Nanobody variants against a molybdopterin-binding domain protein

The target is an oxidoreductase molybdopterin-binding domain-containing protein, modelled with this sequence: MKKILLGLSVLMITLTITVKTQAQSITISGEGITPLTITKGMFVDMKQVVVMAKAHDEKVHRYSGVTIADLLTKAGVMLGDSAKKHTVTSYIIVTAADNYKAIYTLAEIDPLFANRSIILADREDKKALPVQDGPFQIIVPGEKKHGRWIRQVTGIQVVQVK

The binder is a nanobody of 118 residues, which starts as: EVQLVESGGGLVQPGGSLTLSCAASGFTFGLFIMAWYRQAPGKKRELVAGVSDPGTTEYMDSVKGRFTISRDNAKNSVYLQMNSLRAEDTAVYYCAAIDVYNPRKEYWGQGTLVTVSS

Predicted structure:
């Protein structure tokens, strides 16, 4: 009696998804400045600050990163007493990787005019930001809504009102 | 040497009040964010409230309107006024100091127990 061997070959198609790490940089541009690209390596060497802010999850977190003021100053933007006219007539456009945009006045960035520090963060509670938010996110302490907490920031453009 | 010494914990009935104090020494107080954390048994430590210099405050939602954090830079002290206490506020409360300009530098107190029970 011959045994019938039914061989079922299941073709397993293994889909290997390679997620490329995008370059983690931010381009700062605008009128009267030379465009500057800030890499992750340059960012971590800049002065780091901590802010506390309530996130969308209704919890207070500690965020660390670089103030927007320091980023702009590194790119050659003048702030403070010698730049008051420019400051009160200027704003920035922050752009996310998906082209979502928000604006901030330069006066709310400049510590001469504002008490709160708006930062570009790369850490939440001592850890890298969640993937959906990082590598860089704007943190706006004290703001009731999070629409200006721009995630995955790629660019900052300084604009003067004409 | 750096020290953070908490005081003011104790047993209190629901609806009661306590004031926690934290006396700090050994660092430049004004360069630090001062915060209260708490840890209930079996739970992760959570940030309750924080105060920066010049005085911006942040609170977790469950304590907002009931707790008030304040600081006195002349006395190197931070306070947590806790009103309308609830059973879920039972925890060990920790004072923390976080260097605004050196995020790796943080200091912790030993904690003070708050028990809210009938």
């Amino acid at each position: 009696m011959k045994k019938i061997l039914l061989g079922l070959s299941v073709l397993m198609i293994t889909l290997t998804i390679t997620v490329k790490t995008q370059a983690q940089s931010i381009t700062i541009s605008g009128e009267g400045i030379t465009p500057l690209t800030i890499t992750k390596g340059m960012f971590v060497d800049m002065k780091q600050v901590v802010v506390m802010a309530k996130a969308h999850d209704e919890k207070v977190h500690r965020y660390s990163g670089v103030t927007i003021a320091d980023l702009l100053t590194k790119a050659g933007v003048m702030l403070g007493d010698s730049a008051k006219k420019h400051t009160v007539t200027s704003y920035i456009i922050v752009t996310a990787a998906d082209n979502y945009k928000a604006i901030y006045t330069l006066a709310e960035i400049d510590p001469l005019f504002a008490n709160r520090s708006i930062i570009l963060a790369d850490r939440e509670d001592k850890k890298a930001l969640p993937v959906q938010d990082g590598p860089f996110q704007i943190i706006v302490p004290g703001e009731k809504k999070h629409g200006r907490w721009i995630r995955q920031v790629t660019g900052i453009q300084v604009v003067q009102v004409k | 040497e750096v020290q953070l010494v908490e005081s003011g914990g104790g047993l209190v009935q629901p609806g009661g009040s306590l004031t926690l104090s934290c006396a700090a020494s050994g660092f430049t107080f004004g360069l630090f964010i001062m915060a209260w954390y708490r840890q209930a048994p079996g739970k992760k430590r959570e940030l309750v409230a924080g105060v920066s210099d010049p005085g911006t405050t942040e609170y977790m939602d469950s304590v907002k309107g009931r707790f008030t954090i304040s600081r006195d830079n002349a006395k190197n002290s931070v306070y947590l006024q806790m009103n309308s206490l609830r059973a879920e506020d039972t925890a060990v409360y920790y004072c923390a100091a976080i260097d605004v300009y050196n995020p790796r530098k943080e200091y912790w107190g030993q904690g003070t127990l708050v028990t809210v029970s009938s």

All structures and binding effects here come from computation, not measurement. Numbering runs sequentially along each chain, without an antibody scheme.

The site lies mostly on strands, where the target's V49, V50, M52 and V60 mix with charged residues such as K54, R62, R123 and, in a loop, K126. The nanobody meets it with all three CDR loops and some framework. Each trial makes one swap in the parent, the best design so far.

In the binder's CDR3, I98 rests against target V50 and R62. How is predicted binding affected by I98F? Positively. The ring keeps R62 but leaves V50. Elsewhere, binder Y59 gains a backbone hydrogen bond to target K54, while binder D61 stops packing there and binder P103 loses its backbone bond to R62. An aromatic face may suit the flat end of arginine. This variant becomes the parent.

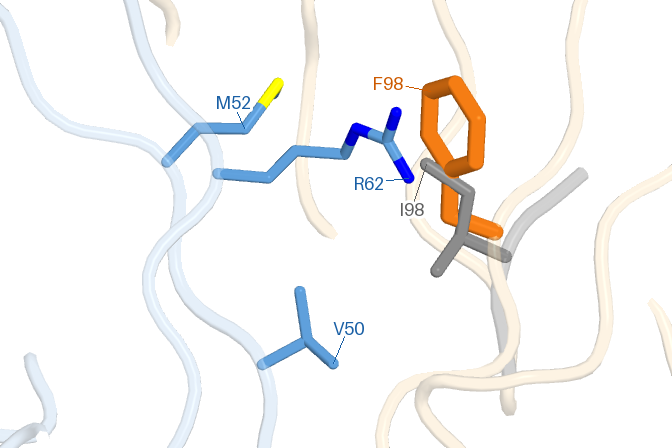
I98F is shown with the old side chain in gray, the new in orange, and target V50, M52 and R62 in blue. In every panel, a dashed line is a polar contact in that particular model; the text follows the consensus of the predictions, so the two can differ.

Further along CDR3, Y101 lies against target K47 and V49. Would you expect Y101D to destabilise the complex? Yes, it is likely destabilised a great deal. No reliable binding arrangement emerges. A short, charged side chain probably cannot replace the ring's broad packing, even with a lysine nearby.

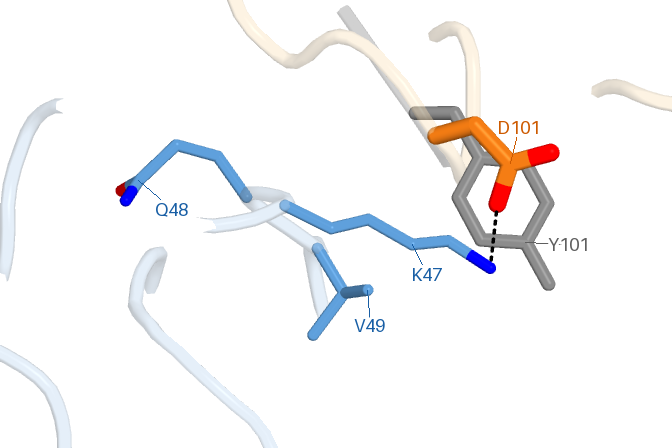
Y101D is shown beside target K47, Q48 and V49.

P103, also in CDR3, touches target Q48, V50 and S64. Is the P103V variant expected to bind less well than the parent? Yes, weaker binding is predicted. Valine keeps Q48 and V50 but misses S64, and binder Y59 loses its bond to target K54. Proline's ring may help shape the loop.

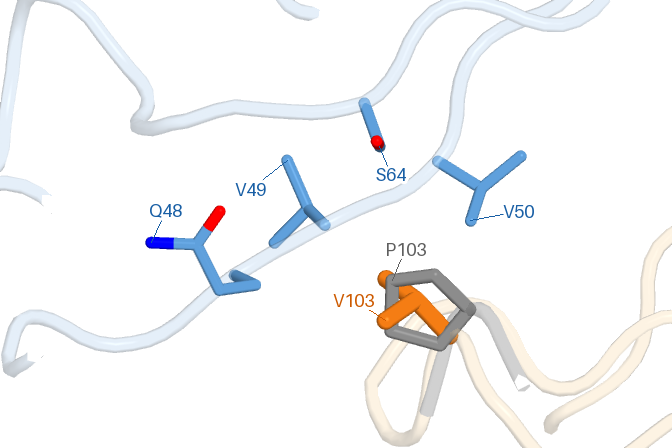
P103V is shown beside target Q48, V49, V50 and S64.

Its neighbour in the binder, R104, makes no lasting target contact. What does R104D do to predicted binding? It improves it. The aspartate forms a salt bridge with target R123, so reversing the charge seems to turn an idle position into an attractive one. The swap joins I98F in the parent.

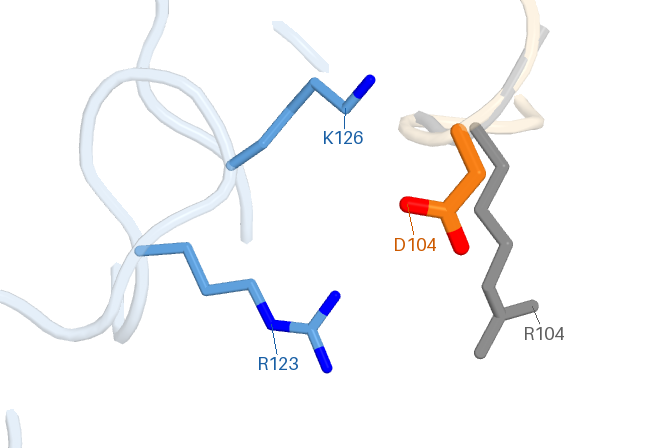
R104D is shown beside target R123 and K126.

In CDR2, T56 has no steady partner on the target. Should T56S destabilise the complex? No, stability likely stays about the same. Serine finds no partner either, so the missing methyl group presumably matters little. The parent keeps threonine.

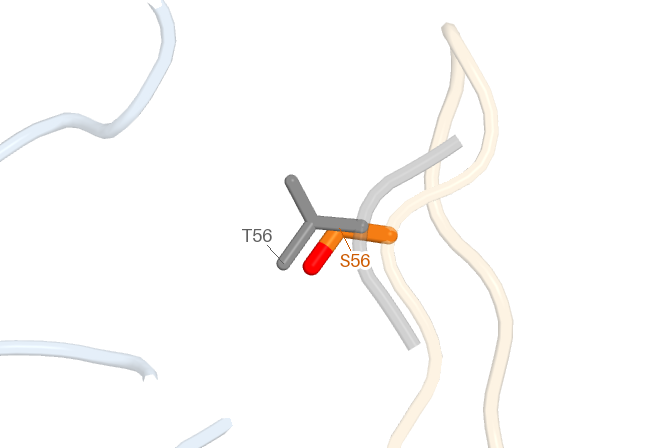
T56S is shown, with no target residue near enough to draw.

Back in CDR3, E106 forms salt bridges with target R62 and K126. Would weaker binding be expected from E106A? Yes, much weaker binding is predicted. Alanine holds no contact, and losing both charge pairs is the probable cause.

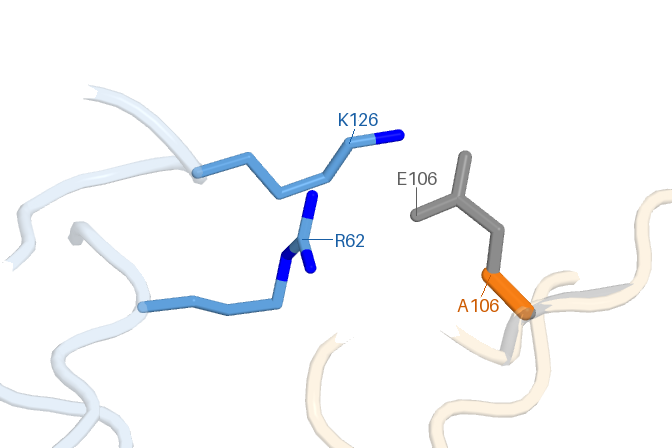
E106A is shown beside target R62 and K126.

The binder's V51, in CDR2, only grazes target M52. How is modelled binding affected by V51L? Negatively. Leucine makes no stable contact with the target, and so small a change in contacts does not explain the decline.

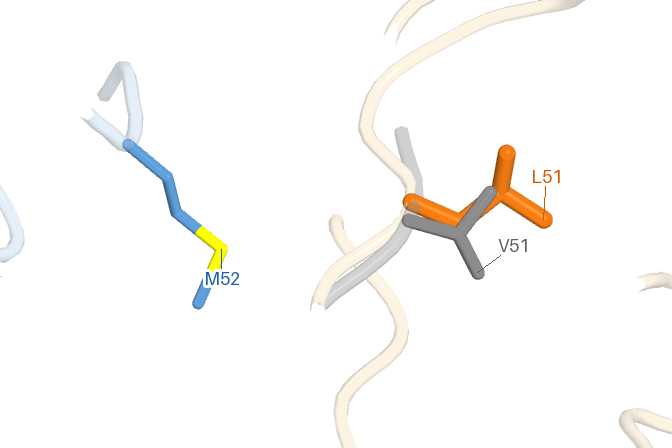
V51L is shown beside target M52.

Return to binder P103, seated on target Q48, V50 and S64. Would you expect P103W to destabilise the complex? Yes, the predicted loss is large. Tryptophan touches target V50, R62, Y63, S64, D125 and K126, and new packing appears elsewhere, but binder D104 loses its bridge to target R123. The bulk probably displaces the loop, at a cost the extra contacts cannot repay.

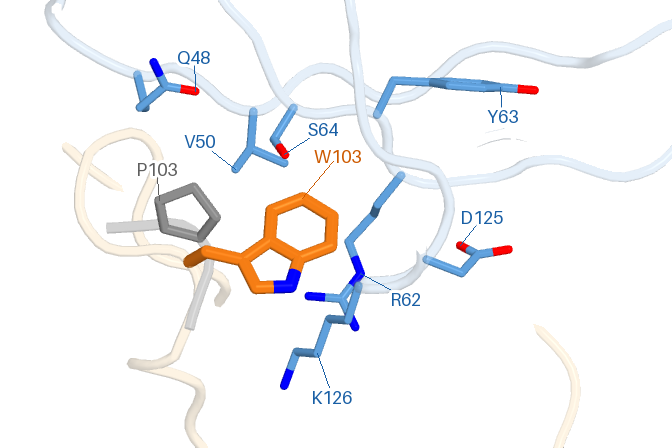
P103W is shown among target Q48, V50, R62, Y63, S64, D125 and K126.

E106D shortens the binder side chain that pairs with target R62 and K126. Is this variant expected to bind less well than the parent? Yes, weaker binding is predicted. Both bridges survive, but binder Y59 loses its bond to target K54, while binder P103 regains one to R62. The shorter reach may force the nanobody to shift.

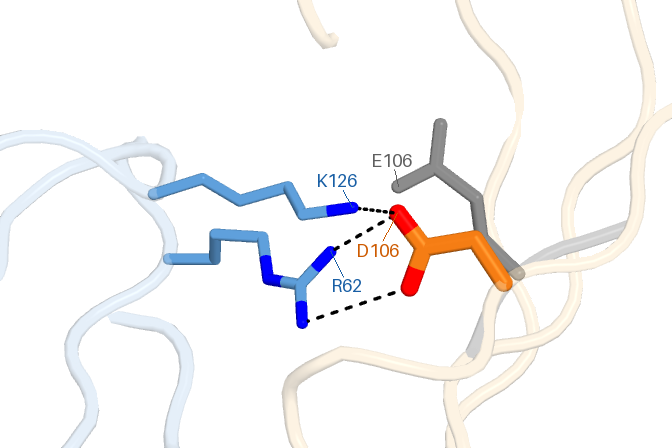
E106D is shown beside target R62 and K126.

The parent's F98 leans on target R62. How does F98E affect predicted binding? Very negatively. The variant cannot be placed on the target with confidence. Although glutamate could in principle pair with arginine, this position appears to need nonpolar surface.

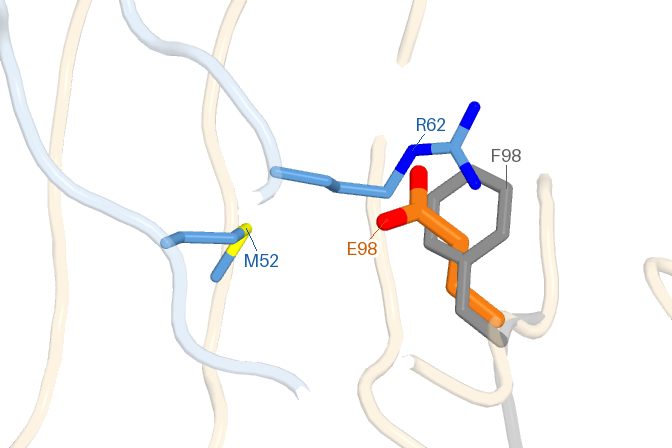
F98E is overlaid on the parent's pose, beside target M52 and R62.

In CDR2, the binder's G50 just brushes target M52. Would you expect G50I to destabilise the complex? Yes, it is likely far less stable. Isoleucine and binder F98 both meet M52, but binder E58 leaves it, and the bridge from binder D104 to target R123 breaks. The branched side chain is probably too large for the space.

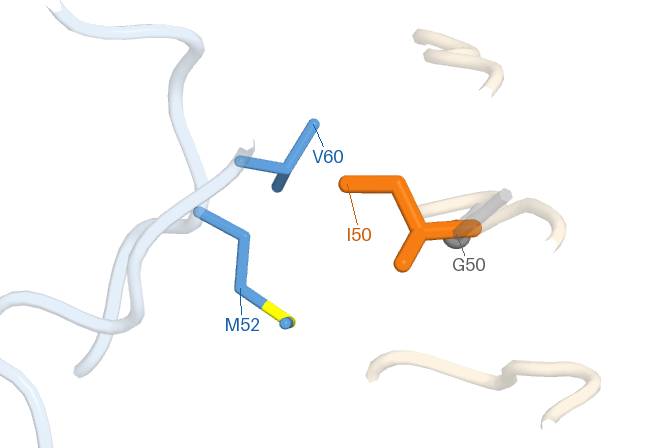
G50I is shown beside target M52 and V60.

G50L puts leucine in place of that same glycine at the edge of target M52. Would one anticipate a drop in predicted binding relative to the parent? Yes, far weaker binding is expected. Leucine reaches M52, binder E58 again loses it, and binder F98 and E106 both let go of target R62. Moving the branch point apparently does not relieve the crowding.

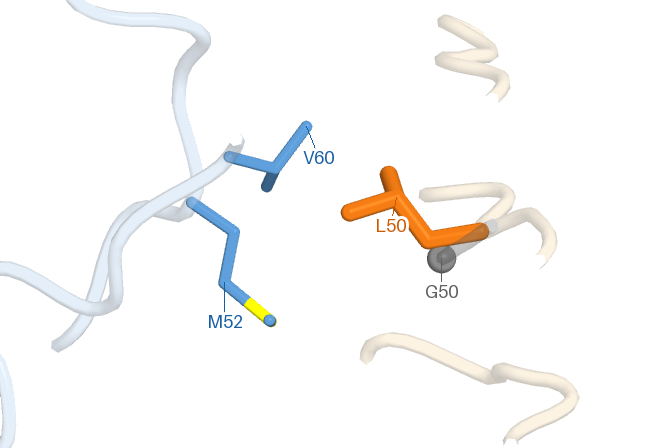
G50L is shown beside target M52 and V60.

Consider binder P103 again, against target Q48, V50 and S64. How is computed binding affected by P103D? Negatively. Aspartate hydrogen-bonds to S64 and pairs with target R123, but binder D104 loses that partner. One bridge seems merely to replace another, while proline's packing and stiffness are given up.

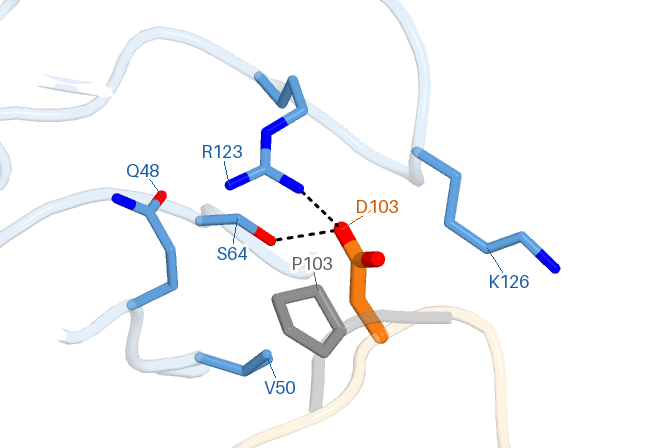
P103D is shown among target Q48, V50, S64, R123 and K126.

G50E introduces a charge where the binder's glycine skims target M52. Would you expect it to destabilise the complex? Yes, severe destabilisation is predicted. No dependable pose results, plausibly because glutamate is both too long and too polar for a tight spot beside methionine.

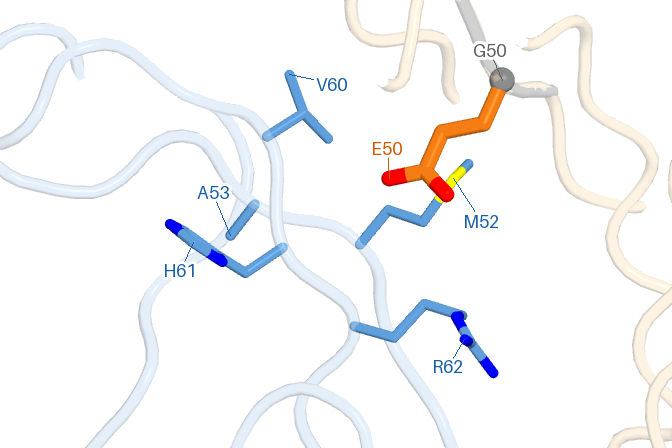
G50E is overlaid on the parent's pose, near target M52, A53, V60, H61 and R62.

F98R puts arginine where the binder's ring meets target R62. Would this variant be expected to bind less well? Yes, much poorer binding is predicted. Again the binding geometry is uncertain. Repulsion from R62 may contribute, but since either charge fares badly here, lost nonpolar packing is the likelier shared cause.

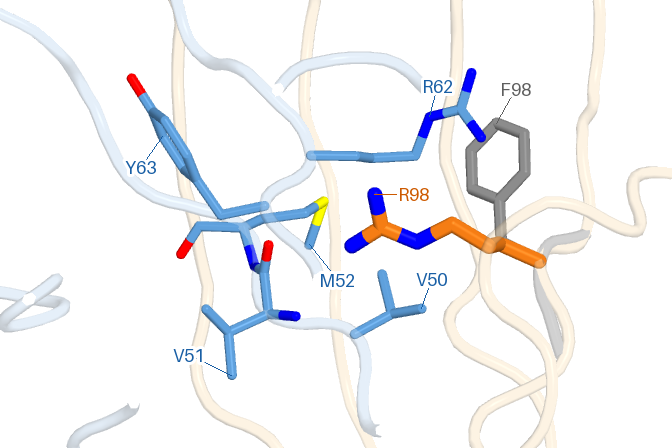
F98R is overlaid on the parent's pose, near target V50, V51, M52, R62 and Y63.

G50A adds a methyl group to the binder glycine that scarcely reaches target M52. How is predicted binding affected? Positively. Alanine settles against M52, binder F98 now touches it too, and no contact is lost. A methyl seems to fill a gap that larger groups overfill. This swap is carried forward.

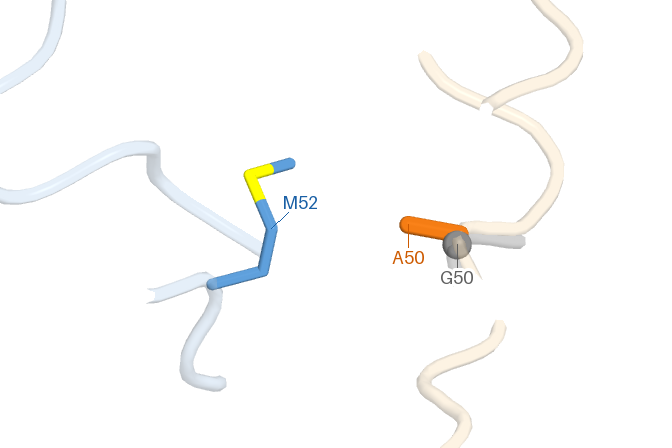
G50A is shown beside target M52.

The best design of the series is therefore G50A+I98F+R104D. It has a confidently modelled interface and is predicted to bind far better than the start. Its sequence is: EVQLVESGGGLVQPGGSLTLSCAASGFTFGLFIMAWYRQAPGKKRELVAAVSDPGTTEYMDSVKGRFTISRDNAKNSVYLQMNSLRAEDTAVYYCAAFDVYNPDKEYWGQGTLVTVSS

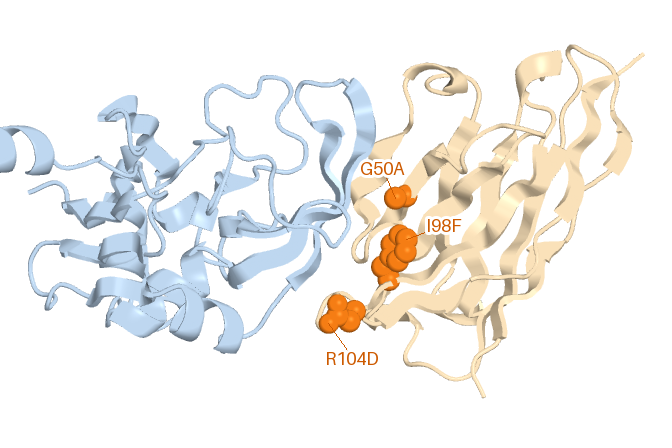
The whole final complex is shown with the target in pale blue, the binder in pale orange, and the side chains from G50A+I98F+R104D as orange spheres.

So what does this target want from a binder? The predictions favor closely fitted nonpolar packing over its strands. That means a small alanine at binder position 50 against target M52, phenylalanine at 98 against target M52 and R62, tyrosine at 101 over target K47 and V49, and proline at 103 against target Q48, V50 and S64. Binder I33 and L47 add packing, and binder V100 makes a backbone hydrogen bond with target V50, though no trial tests these.

The predictions also favor acidic side chains facing the target's basic ones: aspartate at binder position 104 for target R123, and the full reach of glutamate at 106 for target R62 and K126. They argue against either charge at binder position 98, bulk at 50, aspartate at 101, leucine at 51 and replacing the proline at 103. Above all, they favor new contacts that leave the existing salt bridges in place.